The target was a peptidyl-prolyl cis-trans isomerase from Adhaeribacter.

Target sequence: MAKWIGNIFFCLWLALSAAYAQTDTTVTASGIKYVILQQGTGAKPTKNAQVRVNFTGKFKDGHIFDTSALDKKPLKVRLGRGEIIPAWEEILSLMQTGTKLIMVVPAQLGYGDKGLLSDEDGYTVPPGSDLIFEIELVDIKK

Starting minibinder sequence: SAEAELFQLAAEMGIQPNVLELVYIEPRMEQIAEENGGMSEEELYEAAVERTLEFLREERAAQ

Folding the sequences together gives this model.
């Protein structure tokens, strides 16, 4: 008599647990905090992969300092060459192709105490800035 | 309450609750704490909620 009632509750519980798990905040051992907005199903990048990403980078106050939208195309990124900030090296290695996430990056995993200088006077990213990135792994170039 | 209004506005804008907390509220709590010594965590949260609500209202209006 209660068998299918139990099965209905079990299925609903699993569905809720899956949805909840997809929206949880994760903290990495290095100190990145992130939330997956869309879980991809493709391959993860290998150690020295070249990938294409969409991204928007913001300061904590919400001001955008950089975005791939200005170029109207994804940014090409090479992993494992020291060409990108440590947070990007770490987070892209964890993402399946098609994943979109938002992350909070402590300054030490971003541009650190040096910051990112502008071509003009001043800083694109001031020293000691914690950063917020929305990033999507679009594909892996083969 | 301002908190209820904030979470409702965020939902209307497609911002998940944990994203709202991580990306909008917590950074503002940190900024307020740097500006104002001696505030309790509850006071910081309430102030950050108010600042976040104002920010998101302005963001929506600018679209």
């Amino acid at each position: 008599m209660a068998k299918w009632i139990g099965n209905i509750f079990f299925c609903l519980w699993l569905a809720l647990s899956a949805a909840y798990a997809q929206t949880d905040t994760t903290v990495t051992a290095s100190g990145i905090k992130y939330v997956i907005l869309q879980q991809g199903t493709g391959a993860k990048p290998t150690k020295n992969a070249q990938v294409r990403v969409n991204f928007t980078g913001k300061f904590k106050d919400g001001h955008i300092f950089d975005t791939s939208a200005l170029d109207k195309k994804p940014l090409k990124v090479r992993l494992g060459r020291g060409e990108i900030i440590p947070a990007w090296e770490e987070i892209l290695s964890l993402m399946q192709t098609g994943t979109k996430l938002i992350m909070v990056v402590p300054a030490q995993l971003g541009y650190g105490d040096k910051g990112l200088l502008s071509d003009e006077d001043g800083y694109t990213v001031p020293p000691g800035s914690d950063l917020i990135f929305e990033i999507e792994l679009v594909d892996i170039k083969k | 309450s301002a908190e209820a209004e904030l979470f409702q506005l965020a939902a209307e804008m497609g911002i998940q609750p944990n994203v709202l907390e991580l990306v909008y509220i917590e950074p503002r709590m940190e900024q307020i704490a740097e500006e104002n010594g001696g505030m309790s965590e509850e006071e910081l949260y309430e102030a950050a909620v108010e600042r976040t609500l104002e920010f998101l209202r302005e963001e929506r209006a600018a679209q």

All structures and effects on binding were computed rather than measured, with each outcome reflecting how a predicted interface was rated.

Step 1 made V19I+P27A+R28Q+Q31F in the starting binder. V19 had rested against target V35 and I102 and P27 against target K60, while R28 and Q31 grazed target K60 and D61. The variant ranked far worse, so the start remained the working design. It could not be placed reliably on the target, and no single substitution could be blamed.

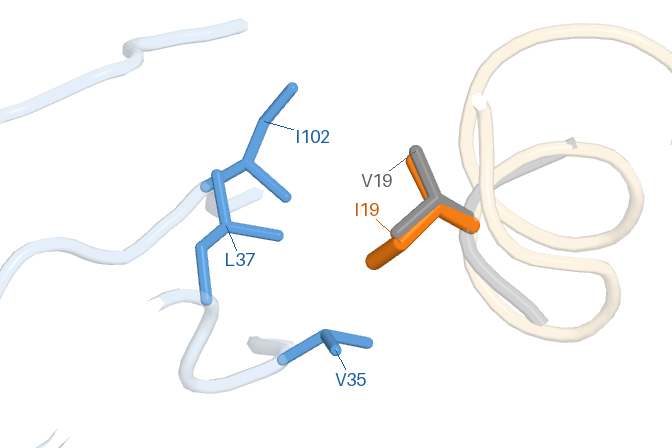
V19I laid onto the earlier pose, with the old side chain gray, the new one orange and target V35, L37 and I102 blue. Each close-up shows one of several predicted models, with close polar atoms joined by dashes; the text follows the consensus of the predictions, so the two can differ.

Step 2 tried Q16D+E30K. Binder Q16, in a loop, had brushed target T23, V35 and L37, and E30, in helix 2, had formed a salt bridge with target K60 near D130. The predicted effect was strongly negative, and the pair was dropped. No dependable pose emerged, though a lysine facing target K60 could have turned attraction into repulsion.

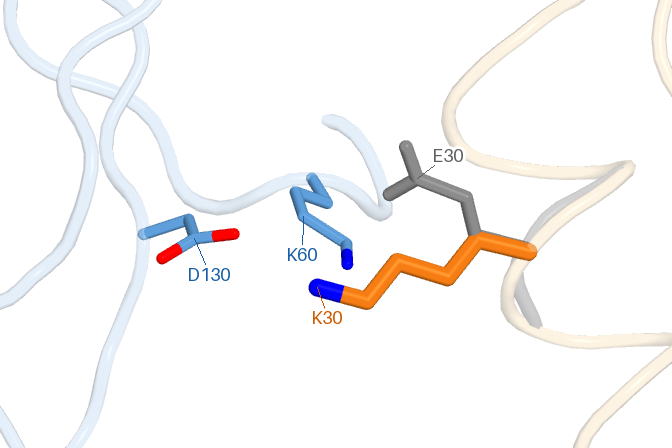
E30K laid onto the earlier pose, beside target K60 and D130.

Step 3 introduced L22I+F55Q. L22, in helix 2, had leaned on target K33 and V104, and F55, in helix 3, on target G62. The variant scored above the start and became the working design. I22 now met target T25, while Q55 only skimmed target D61 and G62. These contacts did not explain the gain, and neither substitution was tested alone.

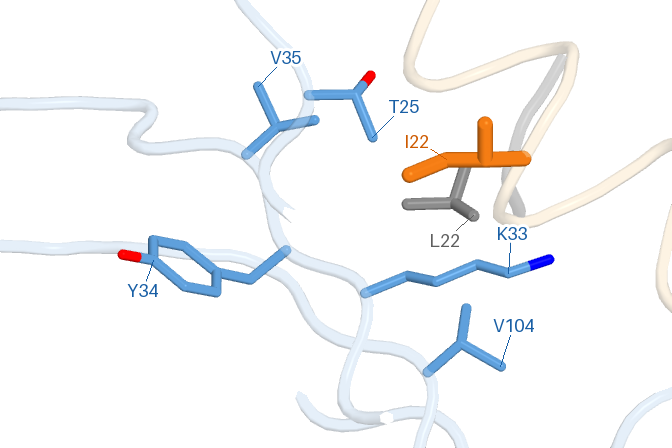
L22I with target T25, K33, V35 and V104.

Step 4 was Q16R, at a loop residue that by then lay against target T23. It was expected to reduce affinity and was not kept. The arginine made a salt bridge with target D24 and a hydrogen bond to the backbone of target I36. However, binder N18 lost its hydrogen bond to the target T23 backbone and binder V19 left target I102, so the new polar contacts probably cost more than they returned.

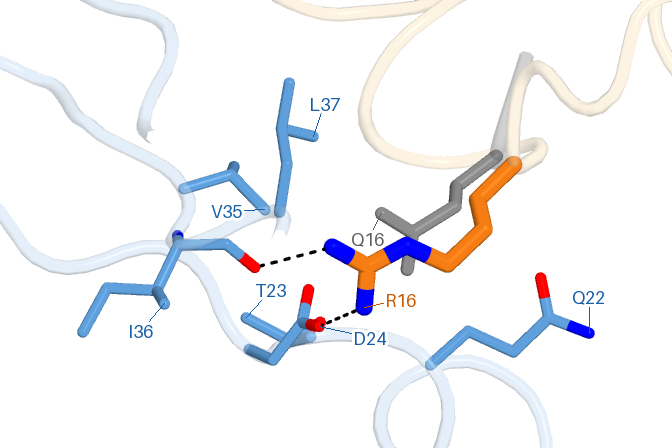
Q16R with target T23, D24 and I36.

Step 5 made Q31L in helix 2, where the glutamine had touched target D61. The predicted effect was positive, and L31 joined the working design. Leucine reached both target K60 and D61, and binder I22 gained contact with target V104, although binder E59 lost a salt bridge to target K58. A nonpolar side chain likely suited the hydrocarbon stretch of the K60 side chain.

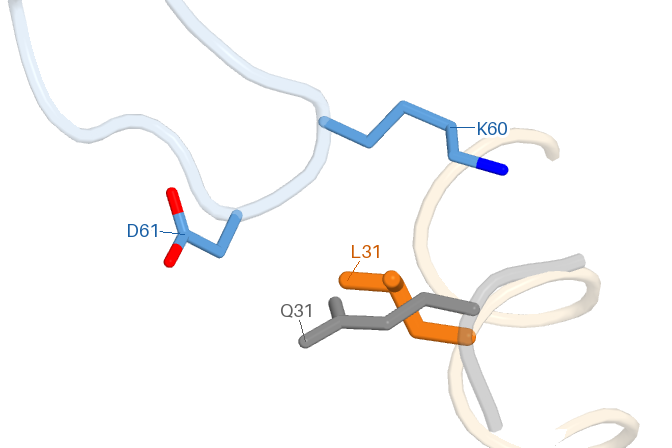
Q31L with target K60 and D61.

Step 6 combined Q16E+E30A. Q16 had sat against target Q22, and E30 had paired with target K60. This variant ranked worse and was set aside. E16 only brushed target A21 and T23, A30 hardly reached target K60, and binder R28 stopped resting on target D61. Loss of the salt bridge was a plausible contributor.

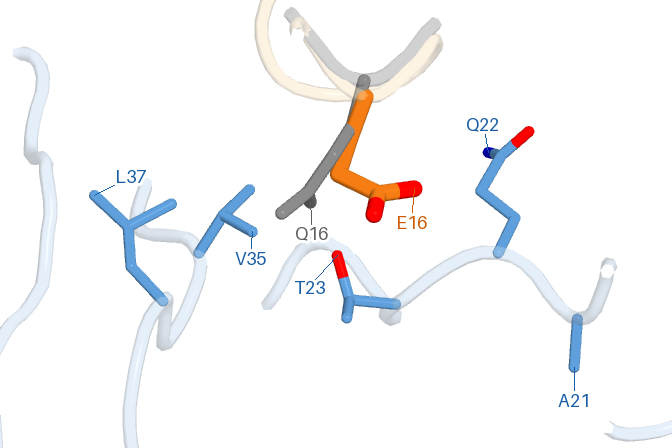
Q16E with target A21, Q22 and T23.

Step 7 tested N18E+L31Q. N18 had contacted target V35, and L31 target K60 and D61. The pair scored far below the working design and was discarded. E18 hydrogen-bonded to target T25, but Q31 held only target D61, and binder I22 lost target V104. Undoing step 5 probably accounted for some of the drop, leaving the share of N18E uncertain.

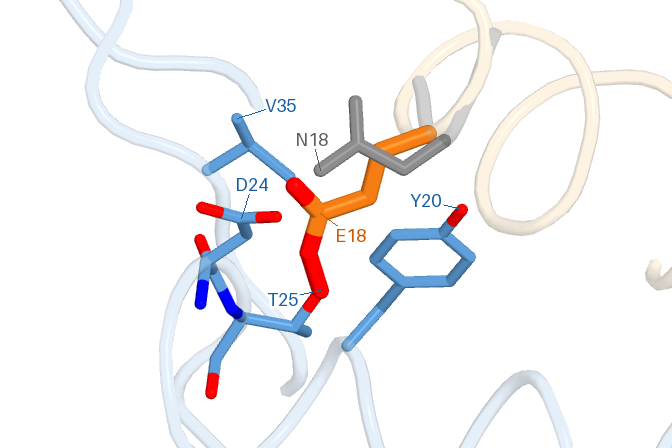
N18E with target T25 and V35, the old binder laid onto the new pose.

Step 8 brought in V19M+P27I. V19 had nestled against target V35 and I102, and P27 against target K60 and I132. The pair was expected to reduce affinity greatly and was rejected. The binding mode was unresolved, so crowding by the larger side chains remained a guess.

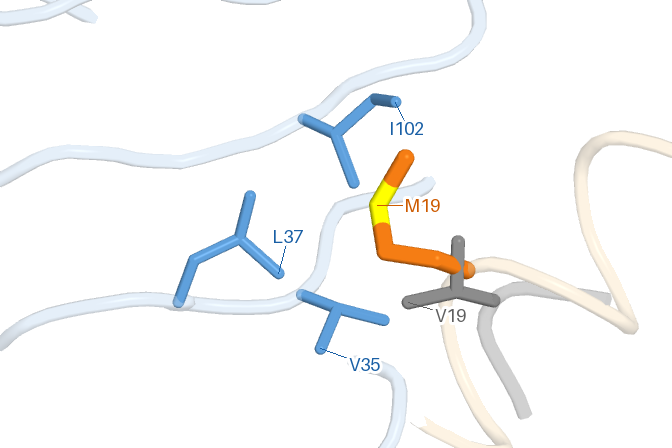
V19M laid onto the earlier pose, beside target V35, L37 and I102.

Step 9 made P27W+Q55N, replacing the proline against target K60 and I132 and a glutamine that skimmed target D61 and G62. It ranked far worse, leaving the working design unchanged. There was no trustworthy pose to inspect, but tryptophan may have been too bulky for the proline's place.

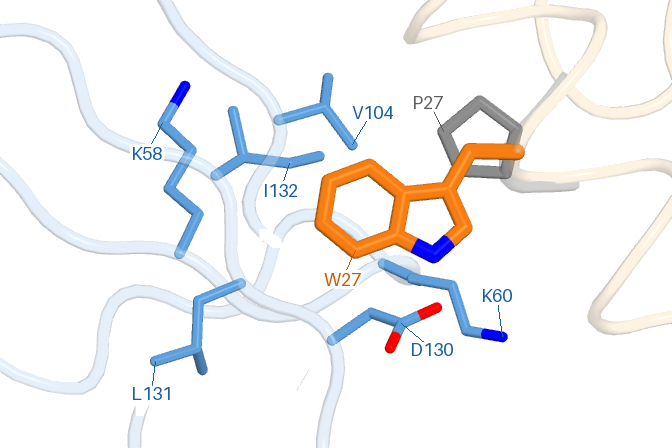
P27W laid onto the earlier pose, beside target K60 and I132.

Step 10 applied E26R+E30N to helix 2, whose two glutamates had formed salt bridges with target K33 and K60, respectively. The predicted effect was strongly negative, and both glutamates stayed. R26 found no lasting partner and N30 only grazed target K60, while binder I22 lost target V104 and binder L31 lost target K60. The target's lysines apparently favored acidic partners.

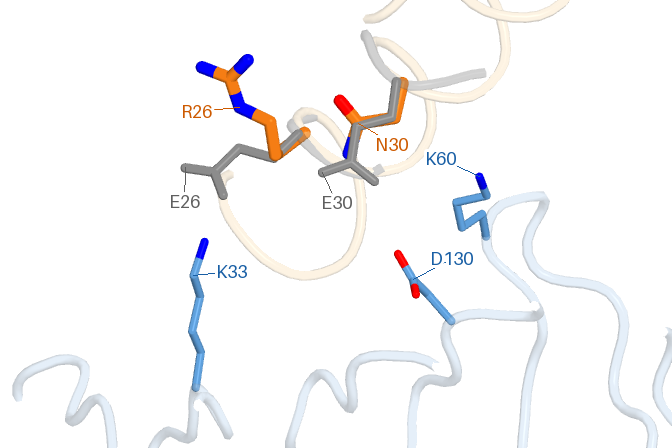
E26R+E30N with target K33, K60 and D130.

Step 11 tried I22D+V23T+E30F+Q55N. I22 had touched target T25 and V104, and V23 target I102 and I132. E30 had paired with target K60, and Q55 had brushed target D61 and G62. The variant scored far below the working design and was dropped. Its placement was uncertain, but polar groups on a hydrophobic patch and a missing salt bridge could both have hurt.

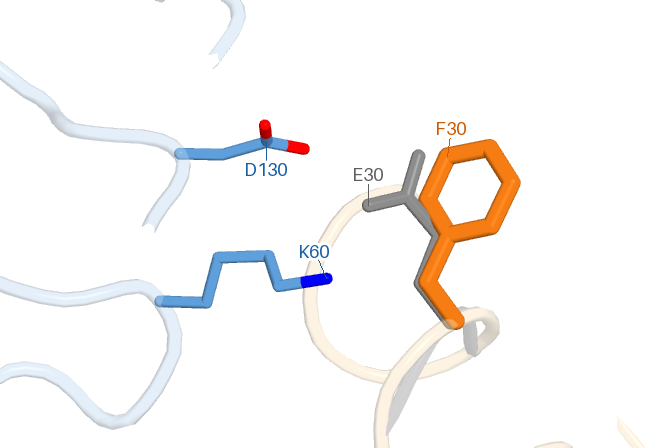
E30F laid onto the earlier pose, beside target K60 and D130.

Step 12 made Q16A+R28Y+E30L+E34D. Q16 had contacted target Q22, R28 had lain against target D61 and hydrogen-bonded to its backbone, and E30 and E34 had both formed salt bridges with target K60. The set was expected to reduce affinity and was not adopted. A16 and D34 had no persistent contacts, Y28 and L30 made only glancing ones, and binder I22 lost target T25. Dismantling the polar network around target K60 and D61 was the likely cost.

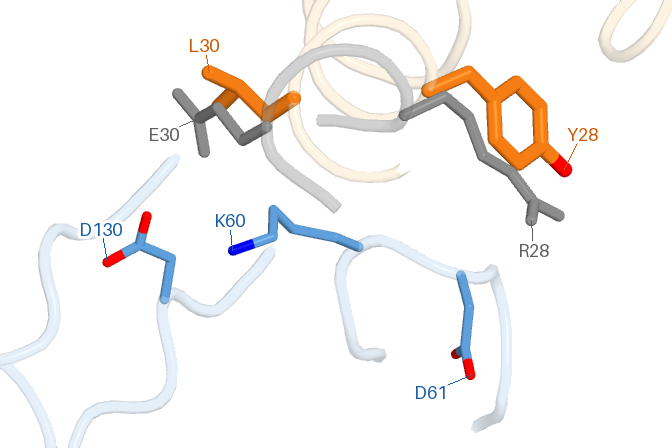
R28Y+E30L with target K60, D61 and D130.

Step 13 tested Q16L+N18F, where Q16 had met target Q22 and N18 target V35. The result ranked far worse and was discarded. Both new side chains were more hydrophobic, but without a reliable pose the cause stayed unclear.

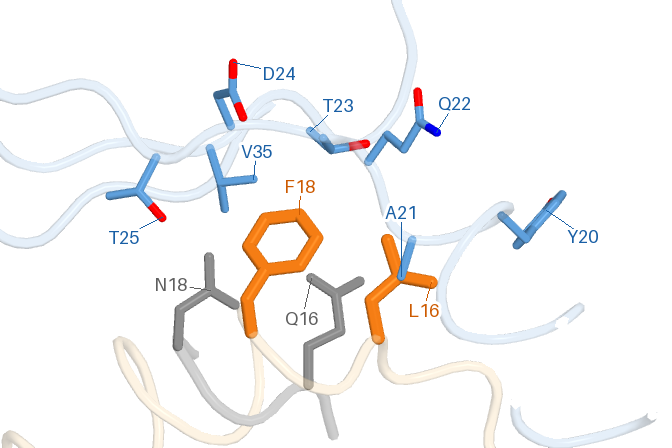
Q16L+N18F with target Q22, T23, T25 and V35.

Step 14 introduced I22L+I32V+A33E+T52S. I22 had rested on target T25 and V104, while the other three residues had no regular target contact. The variant ranked better and became the working design. L22 lay against target K33 and V104, as it had at the start, and binder V32, E33 and S52 stayed off the interface. Leucine may have fitted better in this background, but indirect effects of the other substitutions could not be excluded.

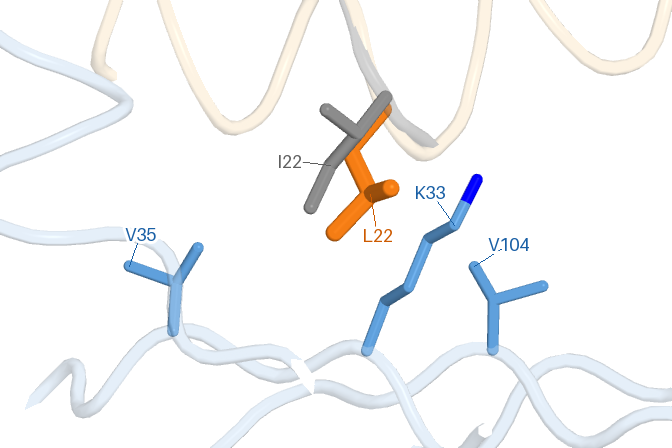
I22L with target K33, V35 and V104, the old binder laid onto the new pose.

Step 15 paired E3K+E30Y. E3, in helix 1, had no stable contact with the target, whereas E30 held its salt bridge to target K60. The predicted effect was negative, and neither was kept. K3 also made no lasting contact and Y30 merely brushed target K60, which pointed to the lost charge pair.

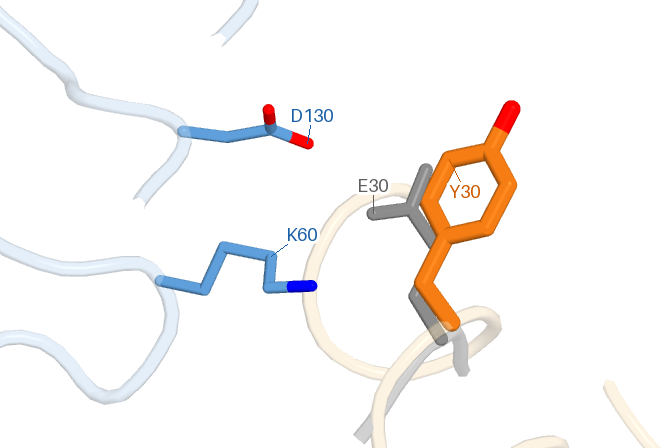
E30Y with target K60 and D130.

Step 16 made E3D+E30L at the same glutamates, one off the interface and one paired with target K60. It scored far below the working design and was rejected. No clear pose was found. The missing salt bridge probably mattered, but E30L had been part of a milder loss in step 12, so the size of this drop went unexplained.

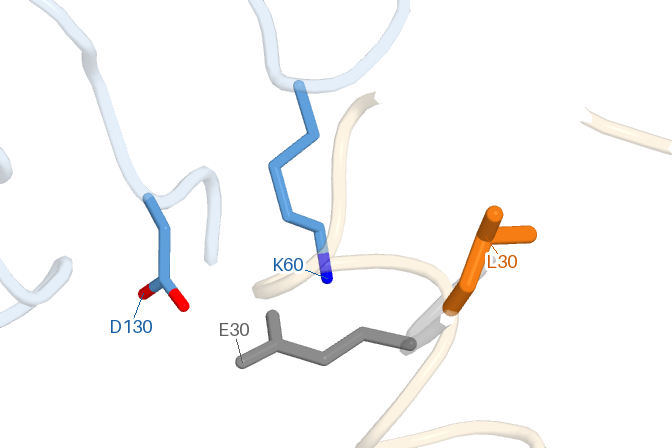
E30L laid onto the earlier pose, beside target K60 and D130.

Step 17 was V23F, at a helix 2 valine seated on target I102 and I132. It was expected to reduce affinity sharply, and valine was retained. Phenylalanine kept both partners and also reached target V35, M103 and V104. Wider contact did not mean a better fit, perhaps because the ring kept the helix from settling against the target's strands.

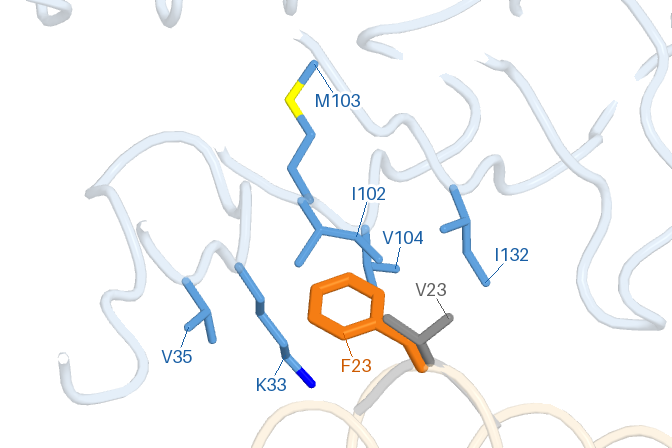
V23F with target V35, I102, M103, V104 and I132.

The best design was that of step 14, which carried Q31L+I32V+A33E+T52S+F55Q relative to the start. It ranked far better than the start, with a confidently predicted interface.

Final sequence: SAEAELFQLAAEMGIQPNVLELVYIEPRMELVEEENGGMSEEELYEAAVERSLEQLREERAAQ

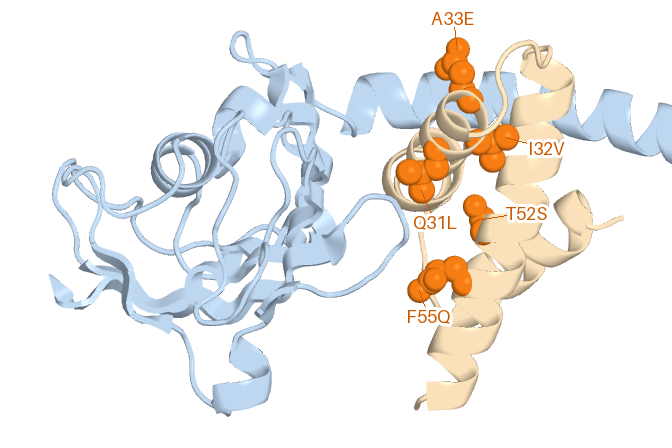
The final complex, with the target pale blue, the binder pale orange and side chains that differ from the start as orange spheres.

Overall, the predictions favored a binder whose helix 2 laid modestly sized side chains on the target's strands: N18 on target V35, V19 on V35 and I102, L22 on K33 and V104, V23 on I102 and I132, and P27 between I132 and the loop residue K60. At that target loop, they favored binder glutamates E30 and E34 pairing with K60, R28 hydrogen-bonding to the D61 backbone, and a nonpolar L31 against both residues, the only gain traced to a single substitution. From helix 3, binder E59 added a salt bridge to target K58.

The predictions disfavored phenylalanine at binder position 23 and arginine at 16, despite the new contacts each made. Every variant that replaced binder N18, V19, P27 or E30 also ranked worse, although always alongside other substitutions. Of these, the case for keeping E30 was the most often repeated, even with the like-charged target D130 nearby.